Mutations in a nanobody against a DUF1874 protein

The target is a bacterial DUF1874 domain-containing protein: MKLGLLNTSICTACGTFKLEDLTIEEAKKIAKENKNNLLSAIGHDSTAEIMSEILEVPVEVNRIQFVQEAGQAALVFKILGRPKEGQILDKKAVEEIGYKFQLLGRLD

The starting binder, a nanobody numbered sequentially along its chain: DVQLVESGGGLVQPGGSLRLSCVASGFHIILYIMGWVRQAPGKGLEWVSEIYISGSTYYADSVKGRFAISRDNAKNTLYLQMNRLKPEDTAVYYCARGEVRRLRNLYAGQGTQVTVSS

Predicted starting complex, target first:
Amino acid sequence: MKLGLLNTSICTACGTFKLEDLTIEEAKKIAKENKNNLLSAIGHDSTAEIMSEILEVPVEVNRIQFVQEAGQAALVFKILGRPKEGQILDKKAVEEIGYKFQLLGRLD
Amino acid sequence: DVQLVESGGGLVQPGGSLRLSCVASGFHIILYIMGWVRQAPGKGLEWVSEIYISGSTYYADSVKGRFAISRDNAKNTLYLQMNRLKPEDTAVYYCARGEVRRLRNLYAGQGTQVTVSS
């Protein structure tokens, strides 16, 4: 069972879910511990690159529909605003806008 | 099904070391506080150690500095490295999920016997 990587918190099935905010340090630790067991559902190159830089693990681009399994965890990346028109979306831009990570678990 | 399977116990002389393993199936261990509890002969459960979702680790005073909890999330496996073992460490060791430090709402495996004697 792989750890999901998402850029949105979504319930993909009927069930019990938990969603918890993570510190950046917690998100890095989880990503590094799972670096060889990731399932990316990140569809944009810029998002995958930014997540790779922040988490310090490779995040692949993978245009899939993620369907979370019972007992499966996913790490969710959220940008807390919109980039300014013409702004290049990179790590510096995302840090200026603000971002967070969340742990999304499907319990059943 | 949710399952926890402990291994790595055995007979060891005082001062020796053992590494316990716990393989989980049916859930990702990072979704829960995971830990180790033990039961010495004729006694109740005693909390030993826990690891939080964040990876932060905590220990009972009796094992601090001697035991180290860790996990391999890719293998969905929890570990307990036990060093400088003492006869007082003799117990059945259980991998558990739940309120491990409080000994509440635990899901535990069958346990692995650790015996420390000359």

All structures and binding effects described here are inferred by computation, and none has been measured.

Problem: I'm deciding whether to order the L31H/I53L mutant. The reference, meaning the best design so far, is the starting binder, whose placement is too uncertain to assign contacts to L31 or I53. Is the mutant predicted to bind better or worse?

Solution: Worse; predicted binding drops. The mutant has no reliable placement either, so contacts cannot explain the result, and the reference stays.

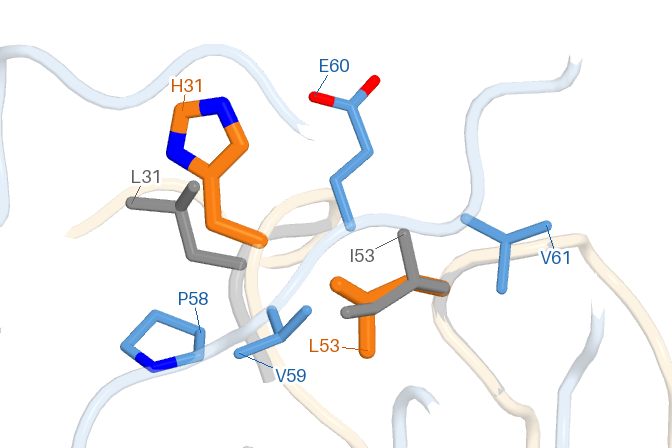
L31H/I53L near target P58, V59, E60 and V61, with the old binder laid onto the new pose, old side chains gray, new ones orange and target residues blue. Throughout, dashed lines are the polar contacts of just the one model drawn; some don't hold up in repeat predictions, and the text doesn't count them.

Problem: L31H/S54L pairs the same histidine with a leucine in place of binder S54, whose contacts are also unknown. Would you kindly say whether it is predicted to improve on the reference?

Solution: No, it is a predicted step backward, again without a dependable pose. Both mutants contain L31H, but neither tests it alone, so the histidine cannot take the blame.

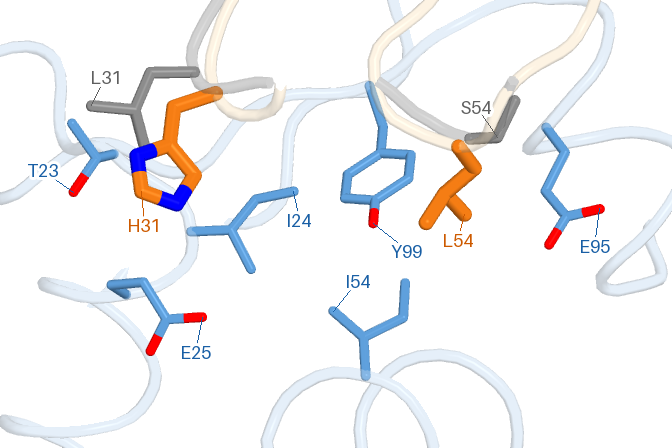
L31H/S54L near target T23, I24, E25 and Y99, with the old binder laid onto the new pose.

Problem: Binder H28 has no established partner on the target. How is predicted binding affected by H28W, which gives it a larger ring system?

Solution: Negatively. Where the binder sits remains unresolved, leaving no structural explanation, and the mutation is dropped.

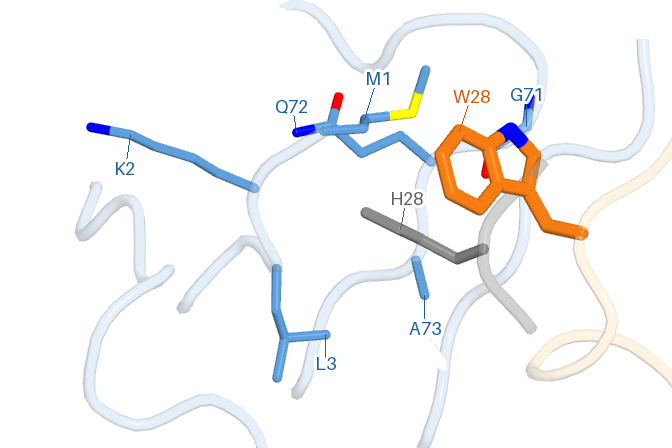
H28W with target M1, K2, L3, G71, Q72 and A73.

Problem: H28G/L31Y removes one binder side chain and makes another aromatic, both at positions with undefined contacts. Would it likely compromise the hold on the target?

Solution: Yes, the modelled hold weakens. With two mutations and no trustworthy complex, the cause stays open.

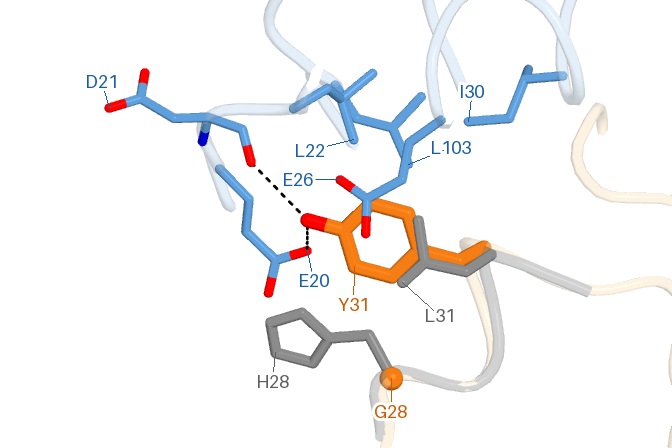
H28G/L31Y near target E20, L22, E26, I30 and L103, with the old binder laid onto the new pose.

Problem: The partners of binder I30 are likewise uncertain. Someone claims that making it polar with I30Q would impair recognition of the target. True?

Solution: True, recognition is predicted to suffer. A hydrophobic side chain may be useful here, though there is no settled pose to confirm it. The starting binder remains the reference.

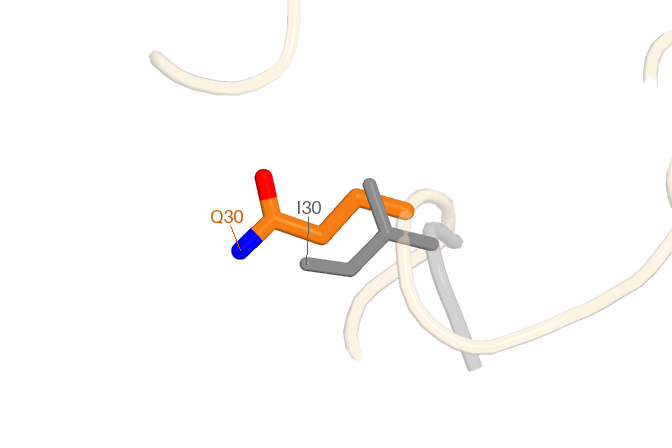
I30Q, with the old binder laid onto the new pose and no target residue close enough to draw.

Problem: I'm considering L31V, which shortens a binder leucine with no assignable contacts. Is this mutant expected to bind better or worse than the reference?

Solution: Better; predicted binding improves, and the mutant becomes the reference. The binder now has a well-defined position, with V31 resting against target G71, Q72, A73, G105 and L107. Glycine and alanine leave this strand surface shallow and fairly nonpolar. Valine branches next to its backbone and probably fits there more neatly than leucine, which branches farther out.

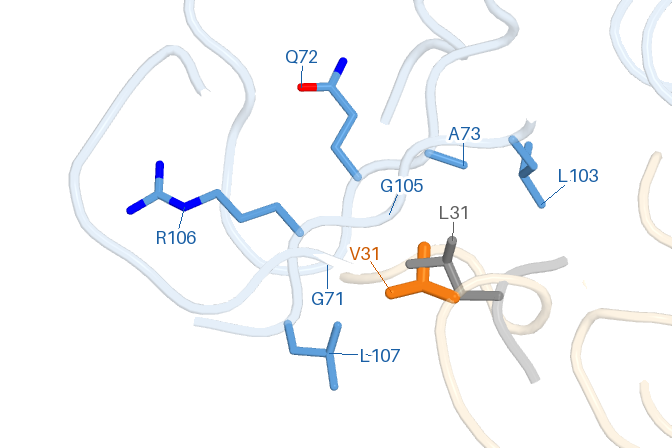
L31V with target G71, Q72, A73, G105 and L107.

Problem: In the new reference, binder H28 hydrogen bonds to the backbone of target M1 and A73 and touches M1, K2, Q72 and A73. Its own backbone bonds to that of target G71. Could you tell me whether H28F is predicted to be an improvement?

Solution: No, the two come out roughly equal, and the reference stays. F28 gives up the side-chain hydrogen bonds, keeps the other contacts and reaches target L3. Binder D72 also no longer lies near the like-charged target E33. These gains plausibly just offset the lost bonds.

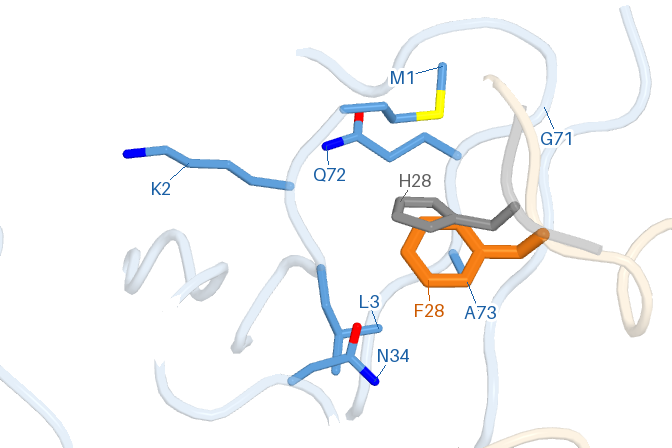
H28F with target M1, K2, L3, G71, Q72 and A73.

Problem: Binder F27 leans on target G71, while binder V31 covers the patch around target A73 and G105. What does F27Q/V31D do to predicted binding?

Solution: It lowers it sharply, and the binder can no longer be placed reliably. Burying aspartate on a largely nonpolar surface is probably costly, although losing the ring at position 27 may also contribute.

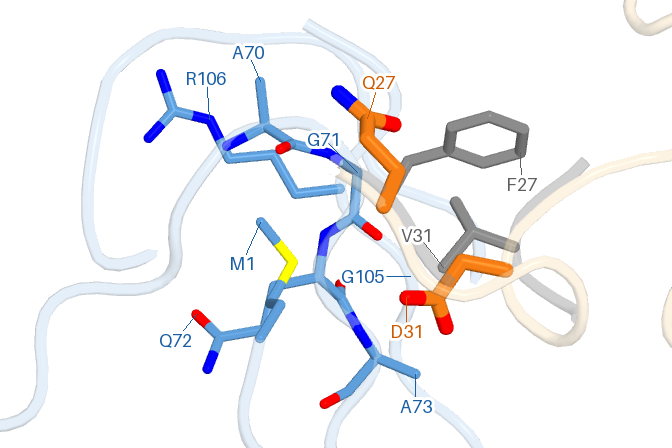
F27Q/V31D laid onto the earlier design's pose, with target M1, G71, Q72, A73 and G105.

Problem: H28Y puts tyrosine in place of the binder histidine that bonds to the backbone of target M1 and A73. Is it likely to compromise the binder's hold?

Solution: Yes, the computed hold is far weaker, and no dependable pose remains. Tyrosine differs from the tolerated phenylalanine only by a hydroxyl, which suggests that the site lacks room or a bonding partner for a polar group at the ring's tip.

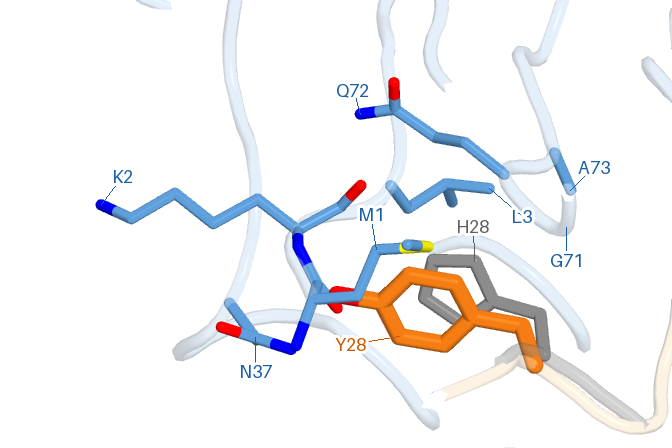
H28Y laid onto the earlier design's pose, with target M1, K2, L3, N37 and A73.

Problem: Binder I30 touches the target's own I30 and L103, and binder V31 lies on target G71, Q72, A73, G105 and L107. Is it true that I30V/V31Y would impair recognition?

Solution: True, predicted recognition is severely impaired, and the binder's position becomes uncertain. Tyrosine may be too bulky for the space valine fills, but the shorter side chain at position 30 could share the responsibility.

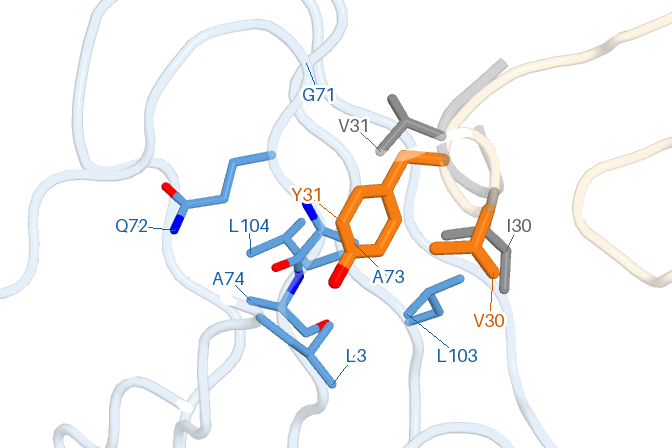
I30V/V31Y laid onto the earlier design's pose, with target L3, G71, Q72, A73 and L103.

Problem: I'm weighing an order for H28M, which replaces the binder histidine lying against target M1, K2, Q72 and A73. Should I expect better or worse binding than the reference?

Solution: Better; computed binding improves, and H28M joins L31V in the reference. M28 contacts target M1, L3, Q72 and A73 and keeps the backbone bond to G71, while the K2 contact and side-chain hydrogen bonds go. Target E33 gains a hydrogen bond from binder N73 and is no longer close to binder D72. Phenylalanine also reaches L3 and relieves that charge pairing without a net gain, so methionine's advantage may lie in its flexible fit or the added N73 bond.

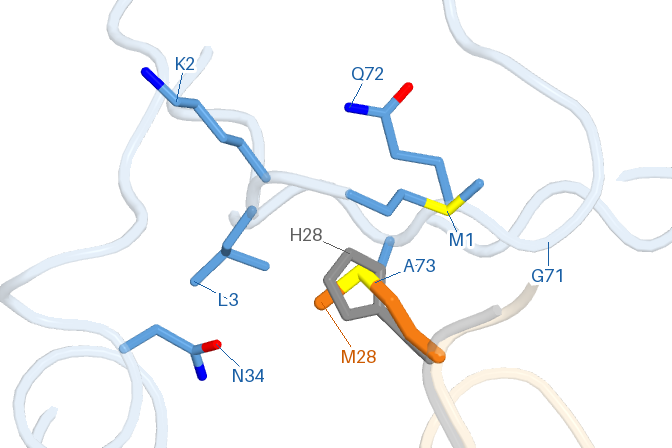
H28M with target M1, K2, L3, G71, Q72 and A73.

Problem: Binder I30 still sits against target I30 and L103. Would you let me know whether I30D is predicted to improve on the reference?

Solution: No, the prediction is a large step backward, with no credible placement of the binder. Aspartate brings a charge to two hydrophobic partners that cannot compensate for its loss of water. Together with I30Q, this suggests that the position needs a nonpolar side chain.

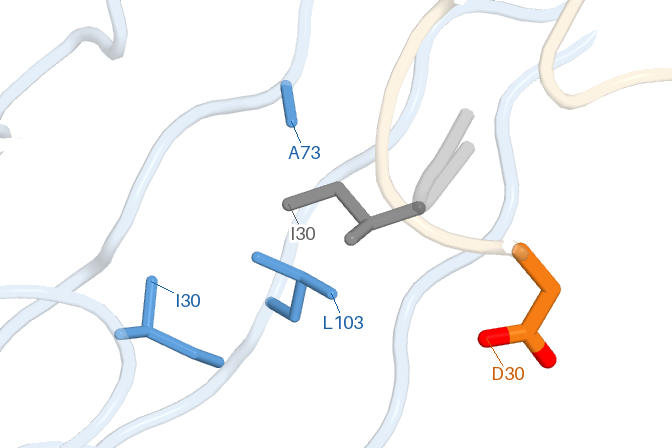
Binder mutation I30D with target I30, A73 and L103.

Problem: Binder V31 now touches target Q72, A73, G105 and L107, and binder I53 lies against target K18 and E20. How is modelled binding affected by V31I/I53R?

Solution: Very positively, and both mutations enter the reference. I31 keeps target A73, G105 and L107, leaves Q72, and adds G71 and L103, while binder I30 loses its contact with L103. R53 rests against target E20 and L103 and forms salt bridges with E20 and E26. Isoleucine probably fills the patch more fully while keeping valine's branching, and arginine complements the acidic pair. Neither mutation is tested alone, so the credit cannot be divided.

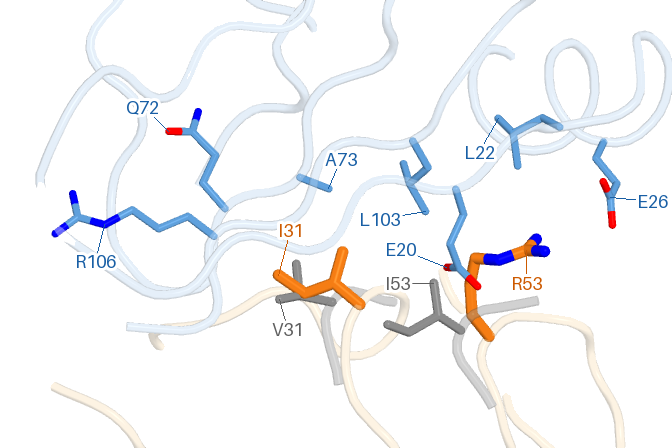
V31I/I53R with target E20, L22, E26, A73 and L103.

Problem: The ring of binder F27 lies on target G71. Would F27K be likely to loosen the hold on the target?

Solution: Yes, the predicted hold loosens greatly. K27 still touches G71, and binder N73 loses contact with target E33, changes that hardly explain so large a drop. One possibility is that phenylalanine also supports the shape of the binder's own loop.

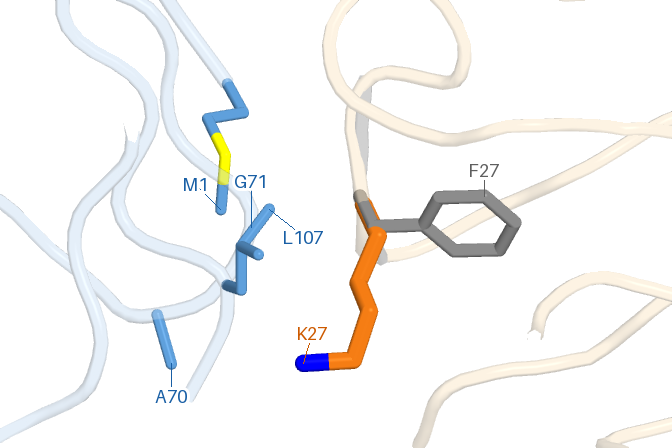
F27K with target M1, A70, G71 and L107.

Problem: Binder Y32 contacts target G71 and L107 and hydrogen bonds to the L107 backbone. Consider the statement that Y32F would impair recognition. True?

Solution: True, recognition is expected to decline. F32 keeps both packing partners but lacks the hydroxyl, so the missing hydrogen bond is the likely cause. A new bond from the backbone of binder I31 to target K18 apparently does not make up for it.

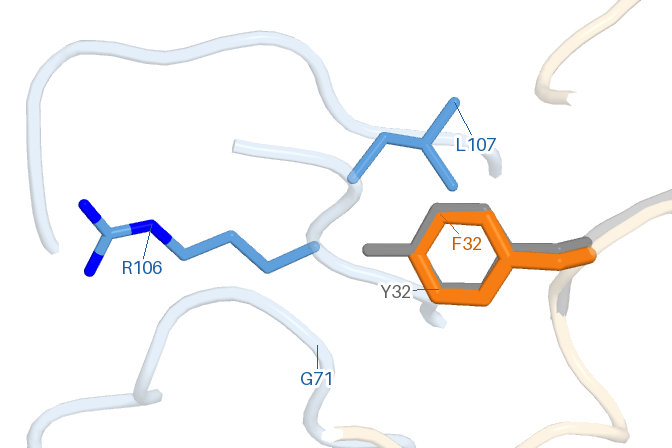
Y32F with target G71, R106 and L107.

Problem: I might order Y32M, which puts a flexible chain where the binder's tyrosine meets target G71 and L107. Is it predicted to bind better or worse than the reference?

Solution: Worse; modelled binding drops. M32 only grazes L107, losing both the G71 contact and the hydrogen bond. Binder I30 also shifts from target I30 to target A73 and L103. Methionine seems unable to stand in for either the ring or its hydroxyl.

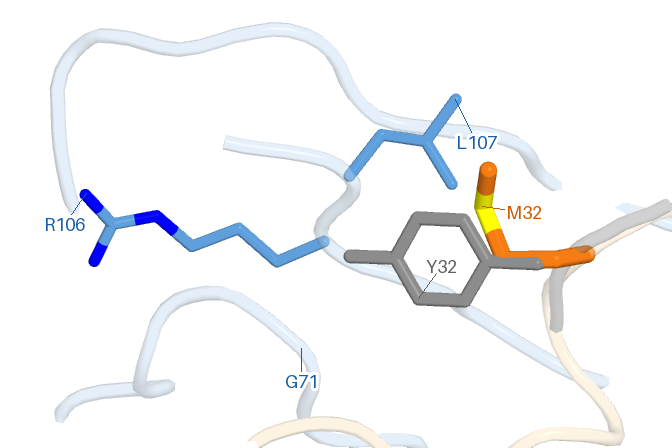
Y32M with target G71, R106 and L107.

Problem: Binder I31 spans target G71, A73, L103, G105 and L107, beside binder Y32 on target G71 and L107. Would you kindly say whether I31L/Y32R is predicted to be an improvement?

Solution: No, it is a large predicted setback. L31 gains target Q72 but loses L103 and L107, and R32 keeps its contact and hydrogen bond with target L107 but leaves G71. Binder F27 and N73 also part from target G71 and E33, respectively. The result fits the earlier sign that leucine suits position 31 poorly, though the arginine may matter as well.

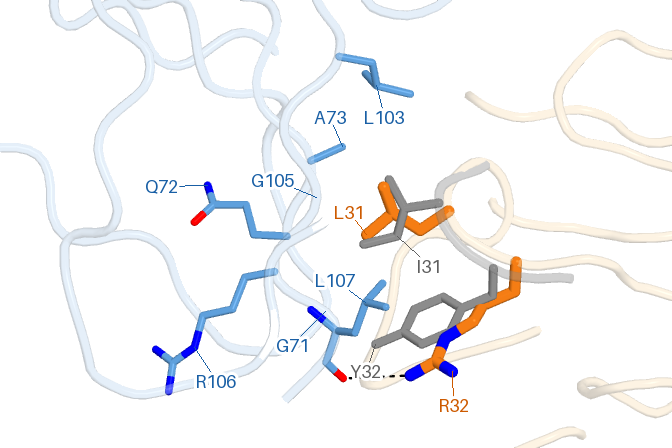
I31L/Y32R with target G71, Q72, A73, L103, G105 and L107.

The best design overall carries H28M/L31I/I53R and is predicted to bind far better than the starting binder: DVQLVESGGGLVQPGGSLRLSCVASGFMIIIYIMGWVRQAPGKGLEWVSEIYRSGSTYYADSVKGRFAISRDNAKNTLYLQMNRLKPEDTAVYYCARGEVRRLRNLYAGQGTQVTVSS

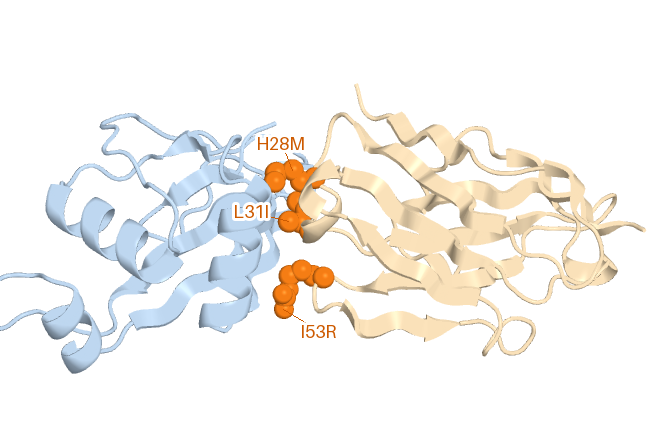
The whole final complex, with the target pale blue, the binder pale orange and the side chains that differ from the start as orange spheres.

The predictions favor a binder that lays a mostly hydrophobic loop across target G71, A73, L103, G105 and L107. At its centre, binder position 31 does best with a nonpolar side chain branched next to the backbone: valine, or isoleucine as tested alongside R53. Position 28 favors methionine, which reaches target L3 while its backbone bonds to target G71. Position 32 favors tyrosine, supplying both a ring and a hydrogen bond to the target's L107 backbone.

Around this core, the favored design keeps binder F27 on target G71, binder I30 against target I30, and binder N73 and A74 against target E33. Its salt bridges come from binder R53, which faces target E20 and E26.

The predictions argue against lysine at binder position 27, tyrosine or tryptophan at 28, polar or acidic residues at 30, and phenylalanine or methionine at 32. At position 31, leucine is a poorer choice than valine. Histidine, tyrosine and aspartate also look unpromising there, though each appears only alongside another mutation.